Side chain changes in a nanobody against a fibronectin type III domain protein

The target is a fibronectin type III domain-containing protein from a Flavobacteriales bacterium.

Target sequence, possibly a single domain: MKLIKAGTSALNADGLIAKSEYVEGKMTANANFPTPNPKITDVTAAREALVAAVAKAESRAIADIAVRNELAEVLRTLLVNLARYVNNVAGGDVNMALTSGFELAKKPEPTSHLNPPVKLEARVSDFEGCVDLLWKRVEDARMYQVYINDADPSDPSKWQMVAVSSKAKARITDLVPGKFYSFRVTALGRIGEGPASDVVSGRAA

Starting nanobody, with each chain numbered sequentially as shown: QLQLVESGGGLVQAGGSMRLSCAASRNIQEDYMGWHRQAPGKQRELVAKITKSWKIVADSVKGRFTISRDNTKNTVYLQMNSLKVEDTAVYYCAALDASDNTQYWGQGTQVTVSS

The predicted pose of the binder on its target:
């Protein structure tokens, strides 16, 4: 019965301070969560101690860094336990759980947004009449659709799907050697097709 | 998505003052905002941070620089006083969206302190 996650595992001290302040703001006087456990005052105290330790650790002294890291883990634990309390009280009510300020957990999160592919690059291929495309893998994508435009990239009627790839790369073939083409890529997942990448220009080899 | 645009940089003589502004594309009341700087050949370093409840200023600029914000204008400021040649750097506005942990950066504004 996990609707939300603490979202703290990758956060450094600064991130924990920011997250705890945000969640505290959402949890204070929240009628959905009248008896938070841990107490919001415990979260406040741990955040204030971490703020002081962050300031002191700017000296770069090893002991000050160790104290900061220890207090960061105290605050992280409090936020994880608070997220557990929120999940328990919400009892499957997603709207109630979201009033806490914590992020939705991945499951049973419907993927309402696939991210656009980023870092799309067009490289000259080793093969005549081809362009090699690479991009950064999109989380939750099953495959990618590659679109080509041999005219004005601002003309939406000139875009055509040219390839489908299960990998974050594609070789586009049967192009006119030496000609420039515009490309964009979308991710395709459980919820359908996501938004397009930035447009990139590539020259067929 | 949050865009940050810095302004107010330029050339100033040592001992002078300058105020940097960072305009945000949305309300930043809940965001963890800050200023960083990068001098040529050096690593980007923290200058100051601000949240709803507290501020922090790096030791190297403590007593000389002040961070503030105006949530009605979605703007964060860095007031820089008693400027030194070693303050010469590109200054970057930063935001951390606590709701989803996304880090945003502006494109930077050059500050040059001449002797």
């Amino acid at each position: 019965m996990k609707l939300i996650k603490a979202g703290t595992s990758a956060l450094n001290a600064d991130g924990l301070i920011a997250k705890s302040e945000y969640v505290e703001g959402k949890m204070t006087a929240n009628a959905n969560f009248p008896t938070p456990n841990p107490k919001i005052t415990d979260v406040t105290a741990a955040r204030e101690a971490l703020v002081a330790a962050v300031a002191k650790a700017e000296s770069r002294a090893i002991a000050d860094i160790a104290v900061r890291n220890e207090l960061a883990e105290v605050l992280r634990t409090l936020l994880v336990n608070l997220a557990r309390y929120v999940n328990n009280v919400a009892g499957g009510d997603v709207n109630m759980a979201l009033t806490s300020g914590f992020e939705l957990a991945k499951k049973p999160e419907p993927t309402s947004h696939l991210n656009p592919p980023v870092k799309l690059e067009a490289r000259v291929s080793d093969f005549e009449g081809c362009v090699d495309l690479l991009w950064k893998r999109v989380e939750d994508a099953r495959m990618y659709q590659v679109y080509i435009n041999d005219a004005d990239p601002s003309d939406p009627s000139k875009w055509q799907m040219v390839a489908v790839s299960s990998k974050a790369k594609a070789r586009i073939t049967d192009l006119v050697p030496g000609k420039f083409y515009s490309f964009r890529v979308t991710a395709l997942g459980r919820i359908g097709e996501g938004p397009a990448s930035d447009v990139v220009s590539g020259r067929a080899a | 998505q949050l865009q940050l645009v810095e302004s107010g940089g330029g050339l100033v003589q040592a001992g002078g003052s300058m105020r940097l502004s960072c305009a945000a594309s949305r309300n930043i009341q809940e965001d963890y905002m800050g200023w960083h700087r990068q001098a040529p050949g050096k690593q980007r370093e923290l200058v100051a941070k601000i949240t709803k409840s507290w501020k922090i200023v790096a030791d190297s600029v403590k007593g000389r620089f002040t961070i503030s914000r105006d949530n009605t204008k979605n703007t964060v400021y860095l007031q820089m006083n008693s400027l030194k040649v070693e303050d010469t750097a590109v200054y970057y506005c930063a935001a951390l969206d606590a709701s989803d942990n996304t880090q945003y950066w502006g494109q930077g504004t050059q500050v040059t302190v001449s002797s």

All structures and outcomes here are computed predictions, and none has been measured.

The first candidate makes two changes in the binder's CDR3 loop, A98D and S99E. A98 rests against target A18 and Y22 and forms a backbone hydrogen bond with target K19, while S99 also touches Y22. If these changes are made, the binder is predicted to bind the target worse. No reliable bound arrangement emerges. Burying acidic groups against an alanine and an aromatic ring may be costly, though neither change can be blamed alone. The starting design stays.

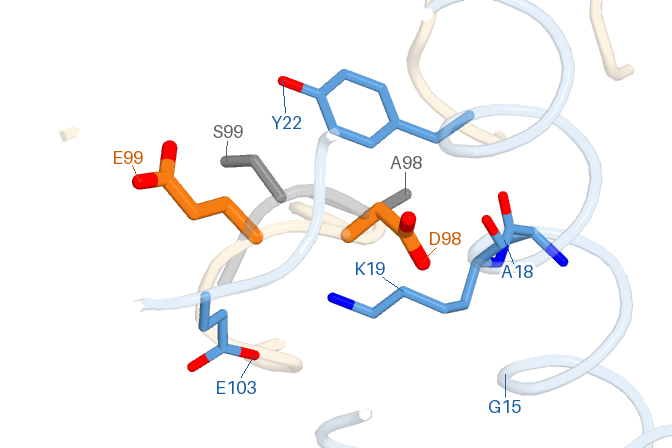
A98D and S99E near target A18, K19 and Y22, with old side chains gray, new ones orange and target residues blue. These views use one predicted model apiece and draw its polar contacts as dashes; the text follows the consensus of the predictions, so the two can differ.

Next comes N101R, also in CDR3. The asparagine touches target L11 and hydrogen bonds to target K19, E103 and the backbone of G7. Owing to N101R, the modelled complex weakens, and the change is dropped. The binder's placement becomes uncertain, perhaps because a long, positive arginine cannot reproduce the bonds of a short amide that both donates and accepts them.

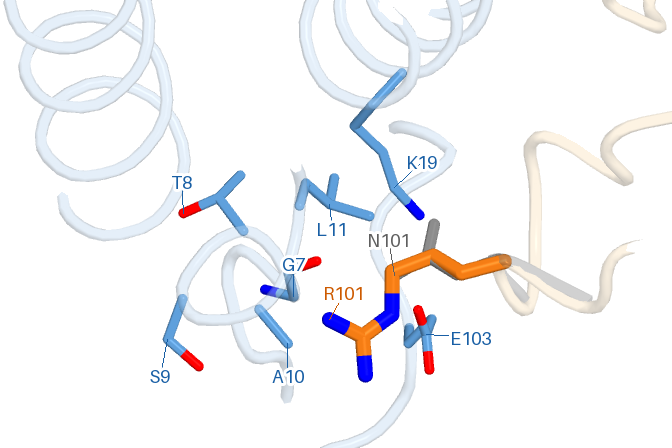
N101R near target G7, L11, K19 and E103.

T51Y alters a CDR2 threonine that hydrogen bonds to E21, on a target helix. The bottom line on T51Y is poorer predicted binding, so threonine stays. The new contacts cannot be assigned with confidence. Tyrosine also has a hydroxyl, but carries it at the end of a large ring, probably too far out to make the same bond.

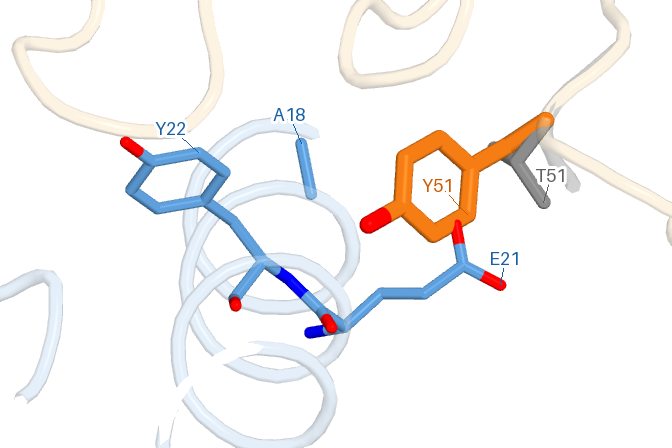
T51Y near target A18, E21 and Y22.

Another CDR2 candidate pairs S53I with W54Y. S53 hydrogen bonds to target E21 through both backbone and side chain, and W54 lies against target I17 and V51. With both changes made, the binder is expected to bind less well, and the pair is set aside. There is no dependable structure to explain why. A branched, nonpolar isoleucine may suit the glutamate poorly, or tyrosine may fit badly in the tryptophan's place.

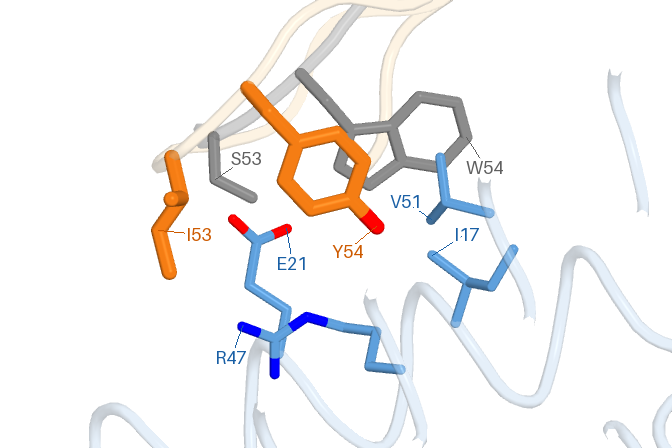
S53I and W54Y near target I17, E21, R47 and V51.

W54H changes only that tryptophan, the neighbor of target I17 and V51. As a result of W54H, the predicted complex strengthens. Histidine keeps the V51 contact and adds a hydrogen bond to target R47, while binder Y32 in CDR1 now reaches I17. A smaller, polar ring seems well suited to a spot where nonpolar surface meets charged residues. This candidate becomes the best design so far.

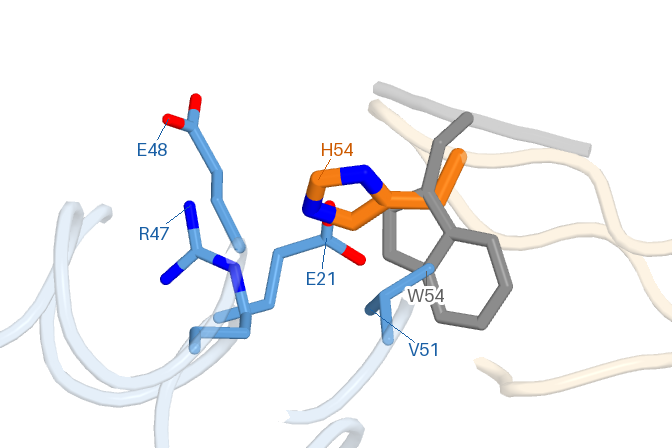
W54H near target E21, R47, E48 and V51.

On that background, A98L enlarges the CDR3 alanine that sits against target A18 and Y22 and bonds through its backbone to target K19. The verdict on A98L is much poorer predicted binding, and alanine is kept. The binder no longer settles into a trustworthy position. Leucine is nonpolar like alanine, so the likely problem is size: the space may hold little more than a methyl group.

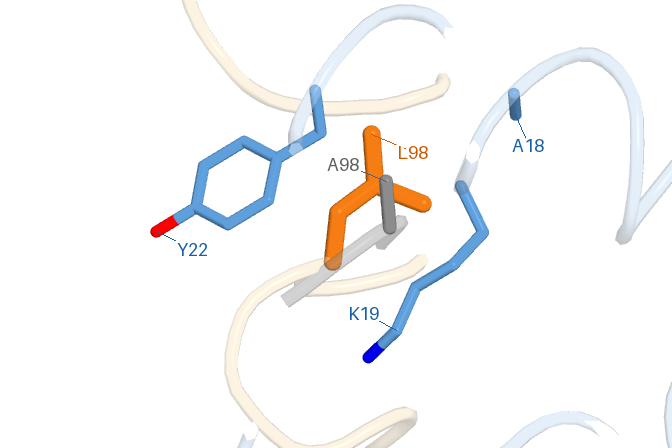
A98L near target A18, K19 and Y22.

A98Q puts a flexible, polar side chain in place of the same alanine, beside target A18, K19 and Y22. If A98Q is made, the binder is predicted to bind far worse than the best design so far, so it is discarded. Again no clear binding geometry appears. The losses with glutamine, leucine and the earlier aspartate pair all suggest a shortage of room, whatever the chemistry.

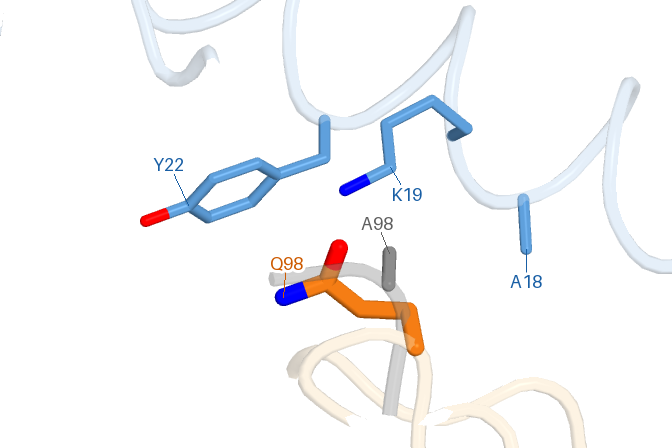
A98Q near target A18, K19 and Y22.

The next candidate combines L96F and N101R in CDR3. L96 touches target A18, and N101 at this stage touches target L11 and bonds to K19 and the G7 backbone. Owing to these changes, the computed complex weakens, and neither is kept.

The binder shifts on the target. F96 covers target G15 and A18, while R101 lies against target G7 and L11 and forms a salt bridge with E103. However, the asparagine's hydrogen bonds vanish, the arginine approaches the positive target K5, and binder I56 loses touch with target V54. The salt bridge apparently does not repay these costs. That agrees with the earlier result for N101R alone and leaves the effect of L96F unknown.

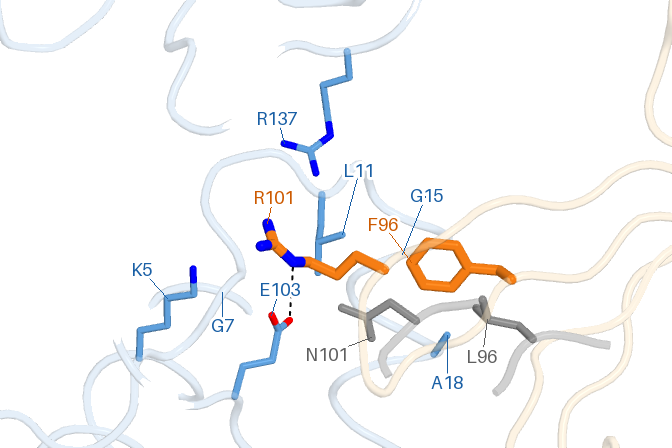
L96F and N101R near target K5, G7, L11, G15, A18 and E103.

H54K replaces the CDR2 histidine that bonds to target R47 and leans on target V51. The bottom line on H54K is much poorer binding in the prediction, so histidine remains. The model cannot place this binder reliably. Lysine would bring a positive charge close to R47 and could not accept a hydrogen bond from it as a neutral histidine can, which plausibly accounts for the loss.

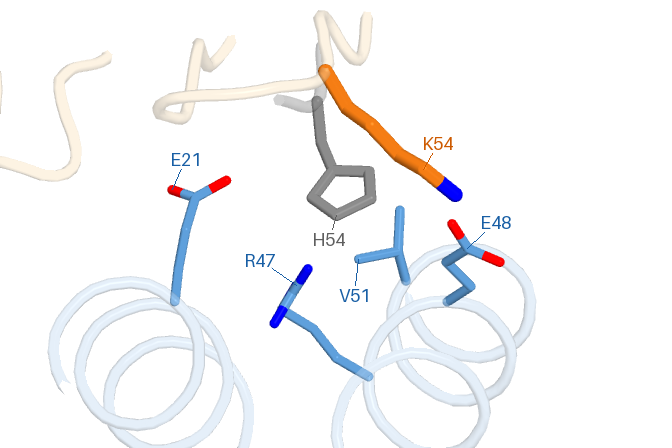
H54K near target E21, R47, E48 and V51.

A58R changes an alanine at the end of CDR2 that only grazes target E58. With A58R in place, the binder is expected to bind about equally well. The arginine also makes only marginal contact and forms no salt bridge. Opposite charges at the rim of an interface may gain little when water can surround both. The change is not adopted.

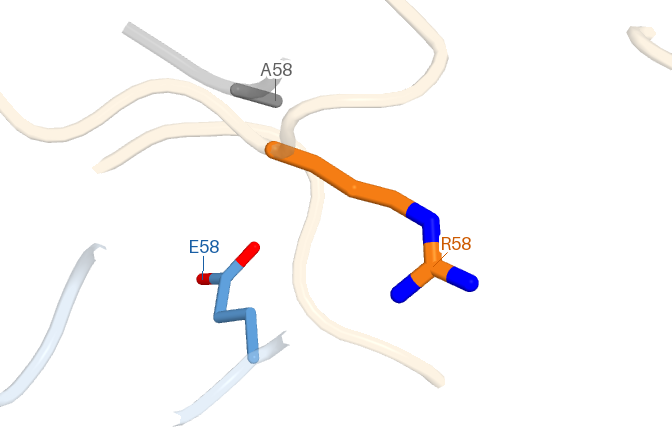
Binder change A58R beside target E58.

A58K places another positive side chain at the same position, where alanine has just a glancing contact with target E58. After A58K, the modelled complex holds about as well as before. Lysine scarcely reaches the glutamate, and binder I56 loses its contact with target V54 at no evident cost. This position seems to tolerate long side chains without profiting from them, and alanine stays.

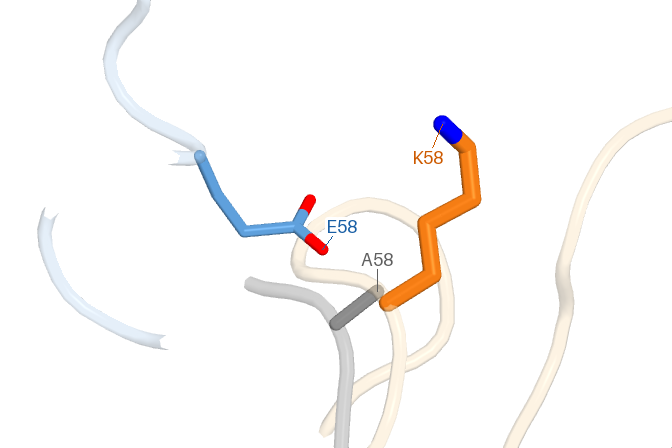
Binder change A58K beside target E58.

T51E in CDR2 is then paired with L96N in CDR3. The threonine bonds to target E21, and the leucine rests on target A18. The net result is much poorer predicted binding, and both changes are dropped. With no credible structure to inspect, two explanations remain open: a glutamate at binder position 51 could repel E21, and asparagine could forfeit the leucine's nonpolar contact.

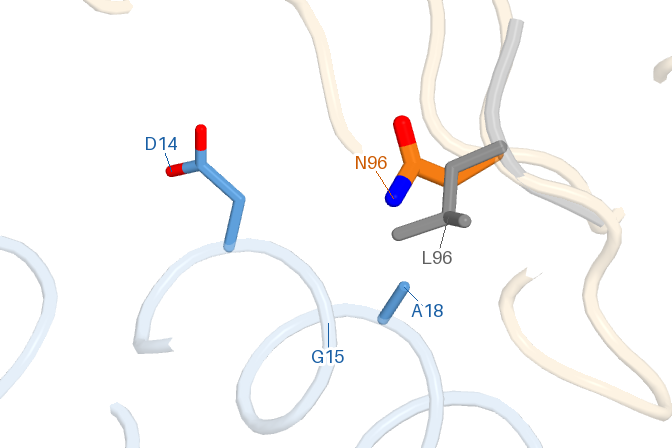
L96N near target D14, G15 and A18.

T51S removes just a methyl group from the threonine that bonds to target E21. If T51S is made, the binder is predicted to bind better, and this becomes the best design so far. Serine keeps the E21 bond. Elsewhere, binder H54 loses its bond to target R47, binder N101 its bond to the target G7 backbone, and binder I56 its contact with target V54.

The contacts therefore do not explain the gain. A preference for a small hydroxyl-bearing residue would, however, fit the results with tyrosine and glutamate too.

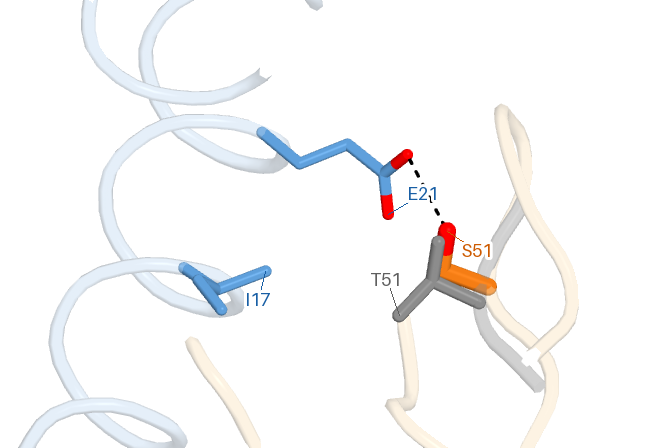
T51S near target I17 and E21.

With S51 and H54 carried forward, the next candidate adds K52H and A58T in CDR2. K52 lies against target E21 and bonds to it through the backbone, while binder A58 skims target E58. Owing to this pair, the predicted complex weakens, and it is not retained.

H52 keeps both interactions with E21, and T58 sits more fully against target E58. Binder E30 gains a salt bridge with target K26, and the hydrogen bonds to target R47 and G7 return. Nothing in these contacts accounts for the decline, a reminder that a busier interface need not be a better one.

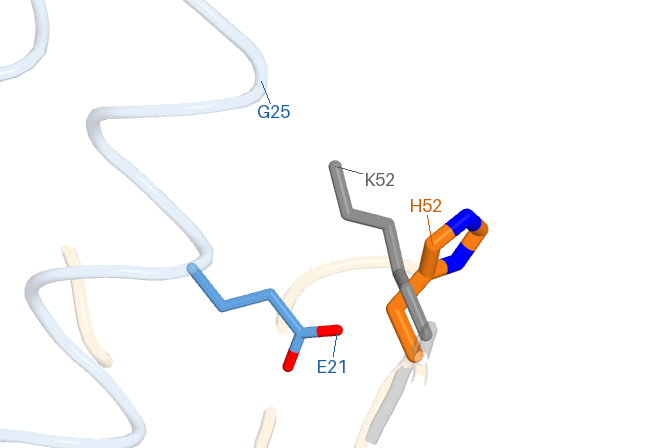
K52H near target E21 and G25.

K52D and S53K alter adjacent CDR2 residues. Both old residues bond to target E21 through their backbones, with K52 also resting against it and S53 adding a side chain hydrogen bond. The bottom line on this pair is improved predicted binding, making it the best design so far.

Both backbone bonds survive, and K53 now lies against E21, so the hydroxyl at position 53 appears dispensable. Moving the positive charge one residue along may suit this acidic part of the target, although the two changes cannot be credited separately. Binder Y32 stops pressing against target D14. The salt bridge from binder E30 to target K26 and the bonds to target R47 and G7 appear here too, but they also accompany the preceding candidate and cannot alone explain the gain.

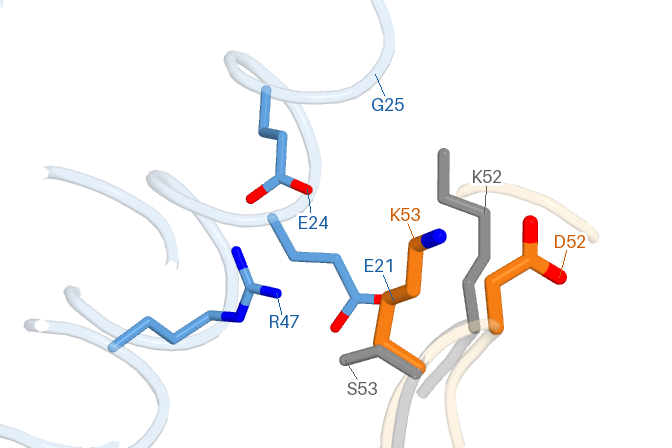
K52D and S53K near target E21, E24, G25 and R47.

S99F enlarges a CDR3 serine that touches target Y22 and bonds through its backbone to target K19. If S99F is made, the binder is expected to bind worse, so serine stays. Phenylalanine keeps both interactions and also reaches target E103, but binder N101 loses its bond to the target G7 backbone, and binder D52 comes close to the like-charged target E21. The ring may shield E103 from water or nudge the loops out of their preferred fit.

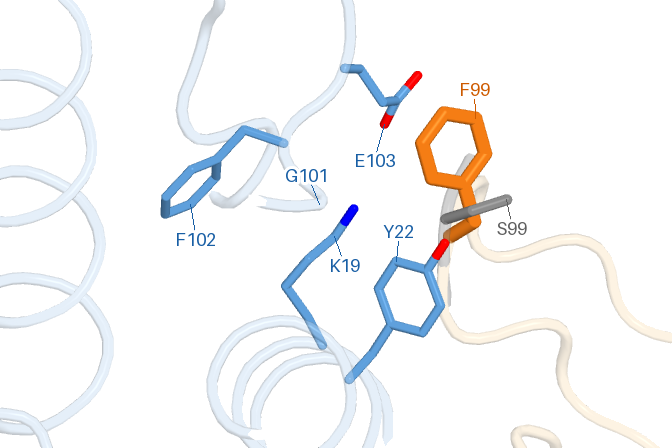
S99F near target K19, Y22 and E103.

The best design overall carries T51S, K52D, S53K and W54H, all in CDR2. It is predicted to bind far better than the starting nanobody, and its interface is modelled with confidence.

Final sequence: QLQLVESGGGLVQAGGSMRLSCAASRNIQEDYMGWHRQAPGKQRELVAKISDKHKIVADSVKGRFTISRDNTKNTVYLQMNSLKVEDTAVYYCAALDASDNTQYWGQGTQVTVSS

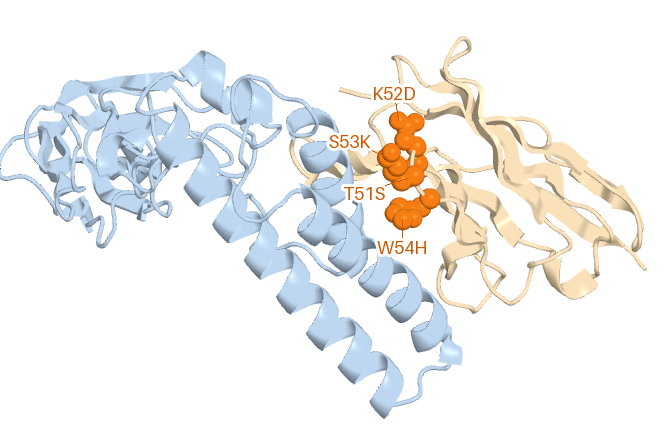
The final complex, with the target pale blue, the binder pale orange and the side chains that differ from the start as orange spheres.

The predictions favor a binder that holds target E21 with CDR2, using a small hydroxyl side chain at position 51 and the backbones of 52 and 53, where aspartate followed by lysine is the best pairing tried. At binder position 54 they favor histidine, a compact polar ring that can meet both target R47 and V51.

In CDR3, they favor keeping A98 and S99 small against the target patch of A18, K19 and Y22, and keeping the short amide of N101 beside target G7, L11 and K19. Binder L96 adds nonpolar contact with target A18. Further support comes from binder residues that are never varied: E30 and K49 form salt bridges with target K26 and D14 respectively, Y32 covers target I17 and A18, and I56 meets target V51. Framework residue D59 makes a backbone bond to target E58 despite their like charges.

On the binder, the predictions argue against anything larger than alanine at 98, tyrosine at 51, phenylalanine at 99, lysine at 54 and arginine at 101. Acidic residues at 51, 98 and 99 are also suspect, though they are tested only in pairs, and a positive charge at 58 brings no computed benefit. Where the loops already sit close to this target, the predictions favor compact side chains over extra bulk.